# Side-chain changes at the interface of a RecX minibinder

The target is the regulatory protein RecX from Flavobacteriales, possibly a single domain of it.

Target sequence: MRDSRCSFVAVGSDLDVSSKIRNWCARAERSPEQVRKKLHDWGAGDQSDRWIAALQEEDYVNPKRFAKAFVHDHLEFRNWGPAKIMSALTQVHRISGDQVRQALAEQGKEAVDAAALRAAQSWRRLRPDAPRHKAIAALSRKGFSMDCALRAAEATEAD

Starting binder, 93 residues: MREEAFEEFLEQLEEVGKVNQFLGPIIADDDREARSDFLEYLQELKDQMRIAYEAAVPVADPEERAELERIFREYNAQLDEAIAEVREALAEQ

Predicted starting complex, target first:
């Protein structure tokens, strides 16, 4: 017995997971882990390894490109420091540390310092007179090195 | 590759070496948020140092491995002590 109409489920009005997953990957860079989660949500999780392999072969999924996009987005728009970005990419998205270091290096020290400055400015907006060590602790929690956090904290101190 | 892994580990050691200059003000200031922020930083730093150490070991020769392990143990103990101090301060609040 093989009646397995268990789930054309979830793929909305589209019966072709192939077309839907490729369209989804075409809209933004996706990690293999994001593809796995999306396929699971569509009820196609048991074929995740097969789809991930095909998408990588066809260059719809590329961990190096994903890491570059992730680094840019989180530095520029979320003001995350390098250590927090490294942790998220390696632990959640299973990107190699070497690829993350390369993506961070491509951004450069100036981009990291700018992100730290924006984070320090945002933090200090509600805390104009807070002492330096509190700003440094907050920036360090966002993944900035102590030296970087110190420079940003000093740059945003009131005078 | 080998130089890259050693350089990454050395960068983590340099960051750990700076912990003590910021630890005192965090402990002395009775501010739970600042202490909690610093604790989270220390925990992440410990993880990142371990990851860098583990990446350096396979590309090291036997003499280098012994030295890497000695240094890692020393700095990891320093981080554990700092973490314990901040946790103790938080527990007293």
């Amino acid at each position: 017995m093989r009646d397995s109409r268990c789930s054309f489920v979830a793929v909305g009005s589209d019966l072709d997971v192939s077309s839907k997953i490729r369209n989804w990957c075409a809209r933004a860079e996706r990690s293999p882990e994001q593809v796995r989660k999306k396929l699971h949500d569509w009820g196609a999780g048991d074929q995740s390894d097969r789809w991930i392999a095909a998408l990588q072969e066809e260059d719809y999924v590329n961990p190096k490109r994903f890491a570059k996009a992730f680094v840019h987005d989180h530095l520029e728009f979320r003001n995350w420091g390098p250590a927090k970005i490294m942790s998220a990419l390696t632990q959640v998205h299973r990107i190699s540390g070497d690829q993350v270091r390369q993506a961070l290096a491509e951004q450069g020290k100036e981009a990291v310092d700018a992100a730290a400055l924006r984070a320090a400015q945002s933090w200090r907006r509600l805390r104009p007179d807070a002492p330096r060590h509190k700003a440094i602790a907050a920036l360090s929690r966002k993944g900035f090195s102590m030296d970087c956090a110190l420079r940003a904290a000093e740059a945003t101190e009131a005078d | 590759m080998r130089e890259e892994a050693f350089e990454e580990f050395l960068e983590q050691l340099e960051e750990v070496g700076k912990v003590n200059q910021f630890l005192g003000p965090i402990i002395a200031d009775d501010d739970r948020e600042a202490r909690s922020d610093f604790l989270e930083y220390l925990q992440e730093l410990k993880d990142q140092m371990r990851i860098a150490y583990e990446a350096a070991v396979p590309v090291a020769d036997p003499e280098e491995r012994a030295e890497l392990e000695r240094i890692f143990r020393e700095y990891n103990a320093q981080l554990d002590e700092a973490i314990a101090e901040v946790r103790e301060a938080l527990a007293e609040q």

The site is mostly helical. It includes the target's basic Arg101, Lys134 and Arg141, nonpolar Ile136, Ala137 and Met146, and a stretch from Ala83 to Gln91. The binder meets it with helices 1 and 2 and the loop between them. All structures and changes in binding described here are computed, not measured.

## Helix 1 and the connecting loop

Trial 1 makes the change E8A in helix 1, where the binder's Glu8 rests against the target's Arg101. The change is predicted to stabilize the complex and is carried forward. Ala8 still touches Arg101. The glutamate formed no salt bridge there, so a small, helix-favoring residue may supply the same contact at less cost.

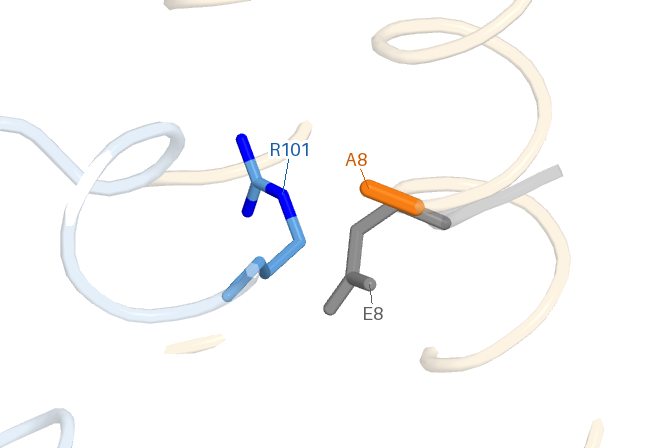
E8A beside Arg101, with the old side chain in gray, the new one in orange and target residues in blue. Each close-up shows one of several predicted models, with close polar atoms joined by dashes; some don't hold up in repeat predictions, and the text doesn't count them.

Trial 2 tests D31Q in the loop, where Asp31 lies against the target's Lys134 and forms a salt bridge with it. The calculation strongly disfavors the change and yields no reliable binding geometry. Glutamine is longer and neutral, so loss of the charge pair is a likely cause.

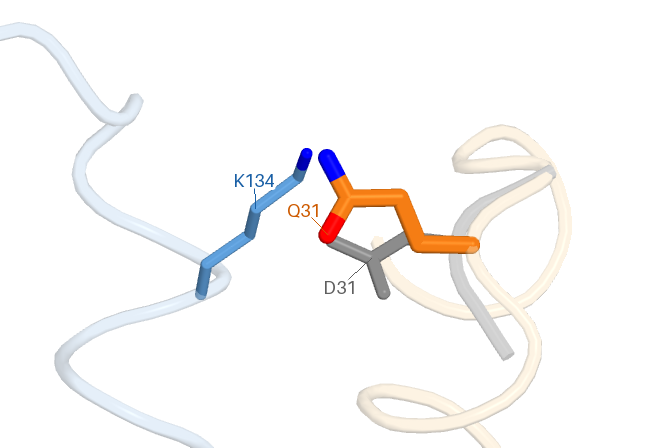
D31Q laid onto the earlier design's pose, near the target's Lys134.

## Around Met146 and Arg141

In trial 3, Y41N replaces a helix 2 tyrosine that contacts the target's Ser140 and Met146. The variant is a much poorer predicted binder, and its position on the target becomes uncertain. A small polar amide probably cannot cover the surface that the ring does.

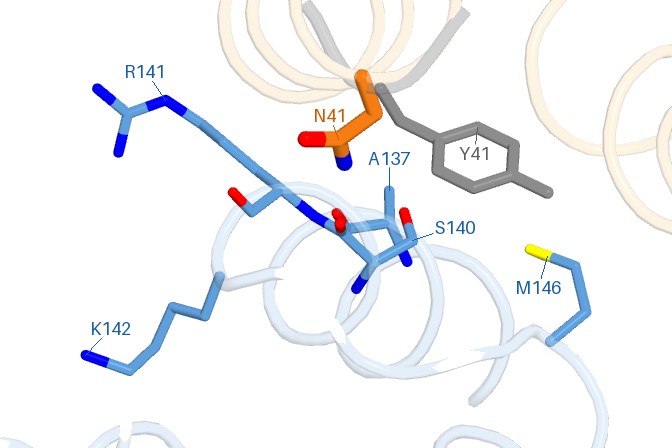
Y41N laid onto the earlier design's pose, with the target's Ser140, Arg141 and Met146.

Trial 4, F22Y, adds a hydroxyl to a helix 1 ring that sits against the target's Ile136 and Met146. Predicted binding is essentially unchanged, and Phe22 stays. Tyrosine keeps both contacts, while the binder's Phe38 gains one with the target's Ala137. The shared ring appears to do the work.

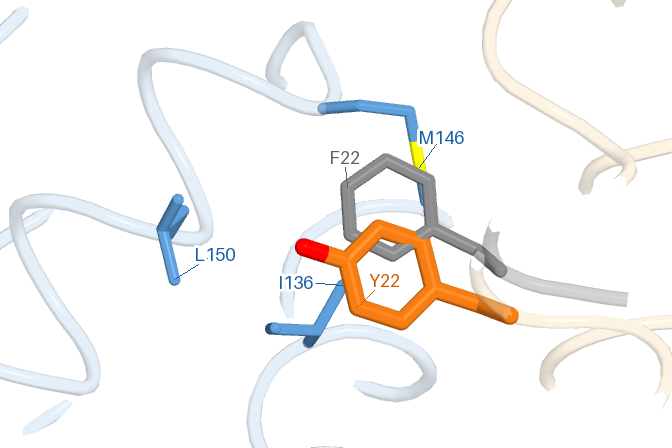
F22Y with the target's Ile136, Met146 and Leu150.

Trial 5 makes S36T at a helix 2 position with no lasting target contact. The variant comes out about level in the prediction and is not adopted. Threonine makes no steady contact either, which probably explains the indifference.

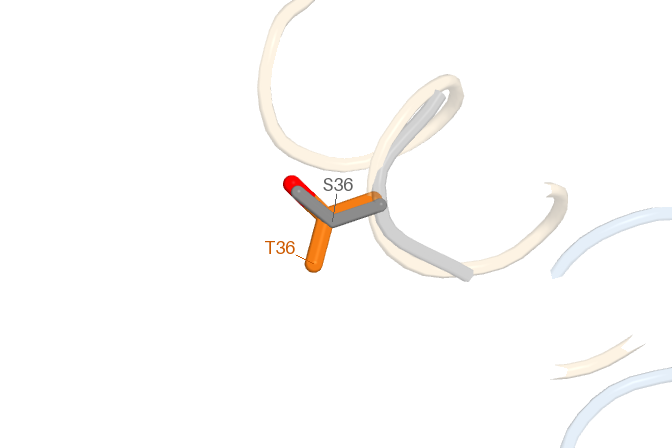
S36T, with no target residue close enough to be drawn.

In trial 6, F38Q removes a helix 2 ring that only grazes the target's Ala137 and Met146. The change is expected to reduce affinity sharply, and no dependable pose emerges. Such light contacts hardly explain the loss; Phe38 may also support the packing of the binder's own helices.

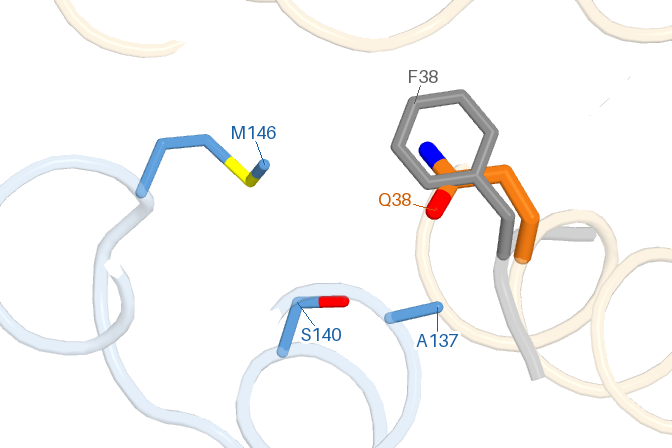
F38Q laid onto the earlier design's pose, with the target's Ala137, Ser140 and Met146.

Trial 7 introduces D37Y in helix 2. Asp37 fits against the target's Ala137, Ala138 and Arg141, forming a salt bridge with the arginine. The variant falls far behind in the prediction and cannot be placed with confidence. Tyrosine removes the charge and adds bulk, and either could be responsible.

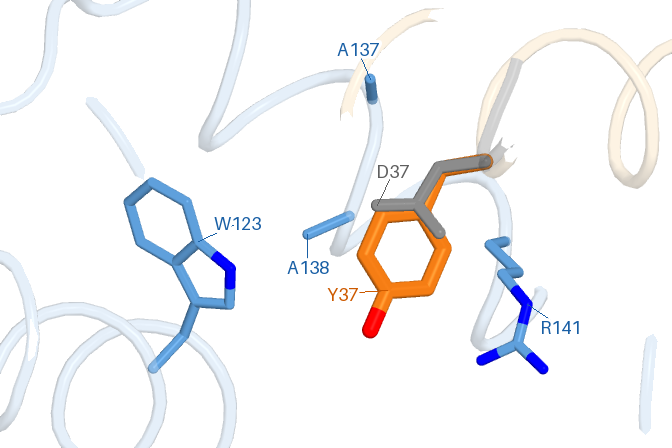
D37Y laid onto the earlier design's pose, with the target's Trp123, Ala137, Ala138 and Arg141.

Trial 8 replaces the same salt-bridging aspartate with a neutral amide, D37Q. This is predicted to destabilize the complex greatly, again leaving the pose unresolved. Glutamine is slimmer than tyrosine and can form hydrogen bonds, which points toward the missing charge as the common problem.

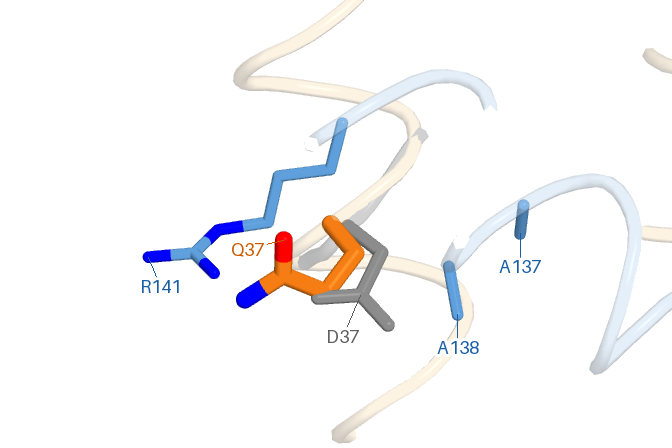
D37Q laid onto the earlier design's pose, with the target's Ala137, Ala138 and Arg141.

Trial 9 combines P25I, Y41L and E44Q. In the best design so far, Pro25 touches the target's His133, Tyr41 contacts Ser140 and Met146, and Glu44 hydrogen-bonds to Ser87. The set is heavily disfavored by the calculation, with no trustworthy arrangement of the complex. Losing the Tyr41 ring may contribute, as in trial 3, but the three effects cannot be separated.

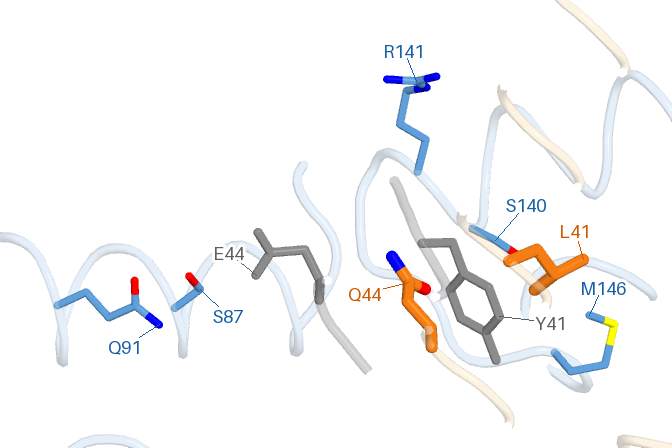
Y41L and E44Q with the target's Ser87, Gln91, Ser140, Arg141 and Met146.

Trial 10, D37S, puts a small hydroxyl side chain in place of the aspartate paired with the target's Arg141. Expected affinity drops steeply, and the model finds no convincing pose. Large, medium and small neutral replacements now fare alike, suggesting that this position needs its negative charge.

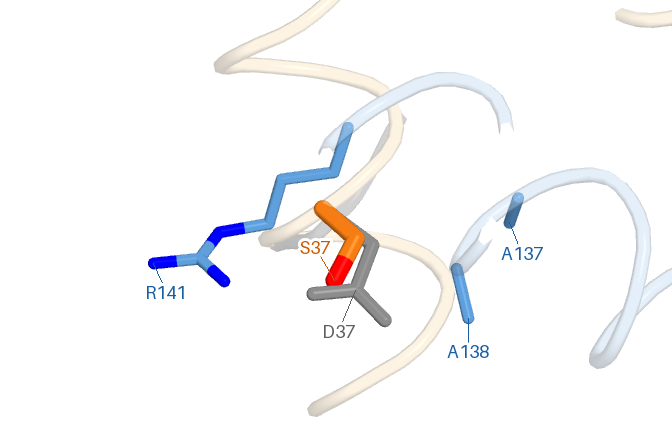
D37S laid onto the earlier design's pose, with the target's Ala137, Ala138 and Arg141.

## The end of helix 1

Trial 11 tests P25F, replacing the proline that lies against the target's His133. The result is a far poorer predicted binder whose placement is uncertain. Proline may shape the backbone just before the loop, or leave too little room for a larger residue. Either reading also fits trial 9, which included P25I.

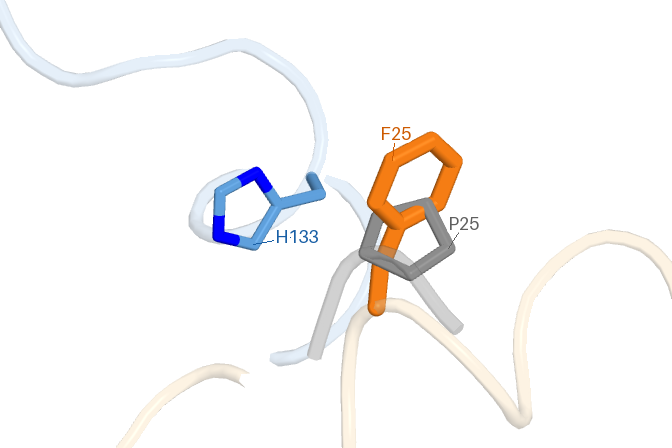
P25F beside the target's His133.

## The face from Ala83 to Gln91, and the Arg101 edge

Trial 12 makes V19A, Q48N and D61T together. Val19 in helix 1 and Asp61 in a loop have no steady target contact, while Gln48 in helix 2 brushes the target's Met86, Ser87 and Gln91. The combination is strongly favored by the calculation, and all three changes are kept.

Asn48 hydrogen-bonds to the backbone of the target's Ala83, Ala19 lightly touches Met146, and Thr61 makes no lasting contact. The binder's Glu44 trades its hydrogen bond to Ser87 for one to the Lys84 backbone and lies against both residues. The Pro25 contact with His133 and a salt bridge from the binder's Asp29 to Lys134 are lost. The shorter amide at position 48 may seat helix 2 better, but no single change can be credited.

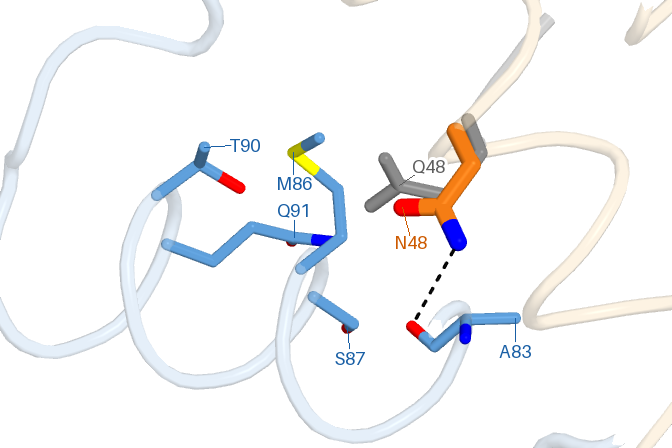
Q48N with the target's Ala83, Met86, Ser87, Thr90 and Gln91.

Trial 13, I51V, shortens a helix 2 side chain that contacts the target's Thr90 and Gln91. It is expected to enhance affinity and joins the best design so far. Val51 touches only Thr90. The binder's Phe38 gains contact with Met146 and Asn48 with Met86, while Glu44 loses its Lys84 backbone bond and its Ser87 contact. The smaller residue may let the helix settle more comfortably.

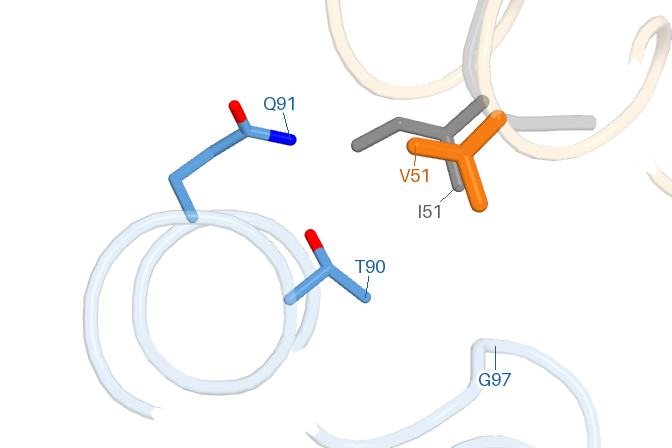
I51V with the target's Thr90, Gln91 and Gly97.

In trial 14, N48I replaces the asparagine that bonds to the target's Ala83 backbone and touches Met86. The variant comes out far behind in the prediction. Ile48 contacts Met86 and Ser87, but its side chain cannot form a hydrogen bond, which is the likely cost. Elsewhere, the binder's Glu15 gains contact with Met146 and Phe22 loses contact with His133.

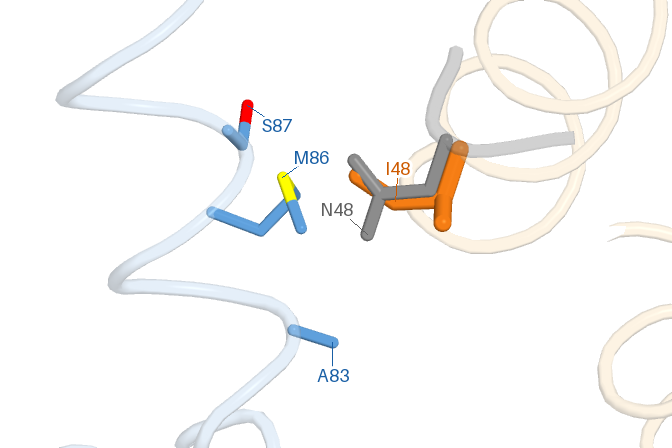
N48I with the target's Ala83, Met86 and Ser87.

Trial 15 makes A5T in helix 1, where alanine has no persistent contact with the target. The calculation shows no clear preference, so Ala5 remains. Threonine just reaches the target's Arg101, apparently too lightly to matter.

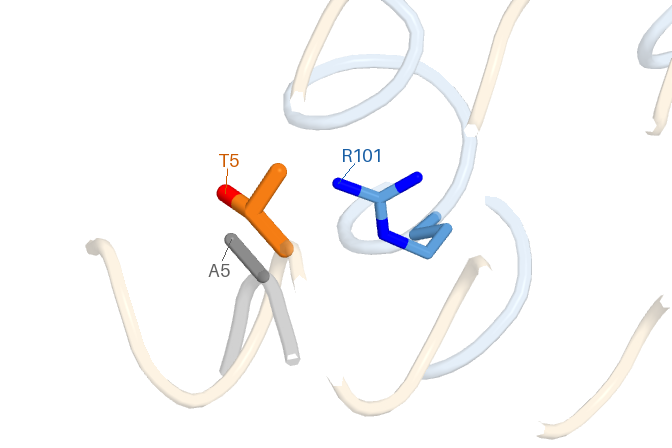
A5T near the target's Arg101.

Trial 16 tests E44I in helix 2, where the glutamate now only rests against the target's Lys84. The variant is a better predicted binder and is retained. Ile44 contacts Ala83, Lys84 and Ser87, and the binder's Asn48 also comes against Ser87. With no hydrogen bond or salt bridge left to lose, this position plausibly gains from a nonpolar side chain that covers more surface.

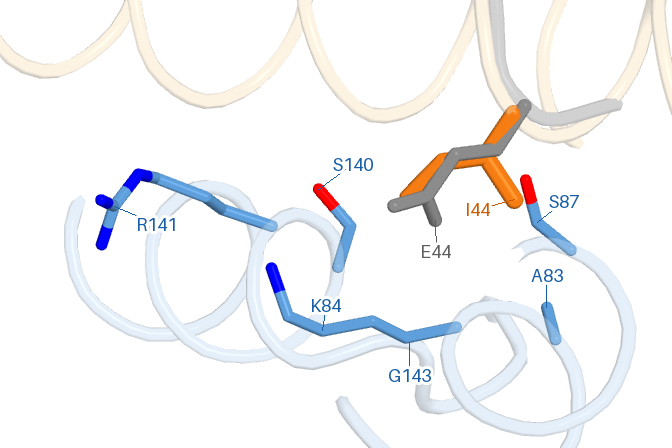
E44I with nearby target residues including Ala83, Lys84 and Ser87.

## The resulting complex

The overall best design carries E8A, V19A, E44I, Q48N, I51V and D61T. It is a far better predicted binder than the starting design, and its interface is modelled with confidence.

Final sequence: MREEAFEAFLEQLEEVGKANQFLGPIIADDDREARSDFLEYLQILKDNMRVAYEAAVPVATPEERAELERIFREYNAQLDEAIAEVREALAEQ

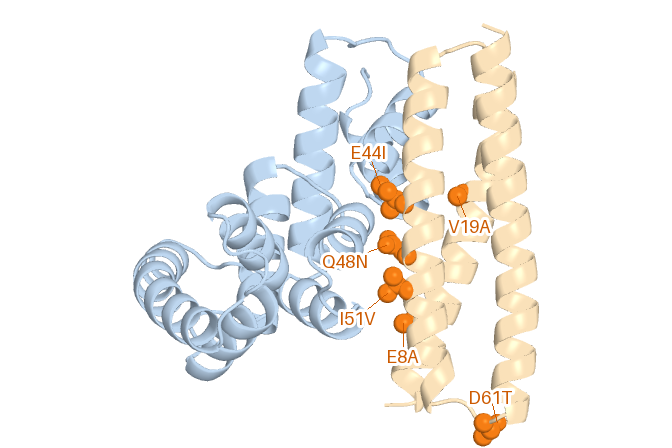
The final complex, with the target in pale blue, the binder in pale orange and side chains that differ from the start as orange spheres.

## What the target wants from a binder

The predictions favor acidic residues at binder positions 31 and 37, paired with the target's Lys134 and Arg141. The binder's Lys18, Glu33 and Glu40 also form salt bridges in the final model, but their importance is untested.

Around the target's Met146, the predictions favor aromatic rings: Phe38, Tyr41 and either phenylalanine or tyrosine at position 22. Proline is preferred at position 25, although its contact with His133 does not persist.

Along the target's Ala83 to Gln91 face, the favored arrangement is nonpolar Ile44, compact Val51 and, between them, Asn48 hydrogen-bonded to the backbone of Ala83 and Ser87. Alanine suits position 8 against Arg101, while threonine at position 5 or 36 makes little difference.

The changes to avoid, by these predictions, are neutralizing Asp31 or Asp37, replacing the rings at 38 or 41 with polar amides, putting a bulky residue at 25, and trading the amide at 48 for a nonpolar side chain.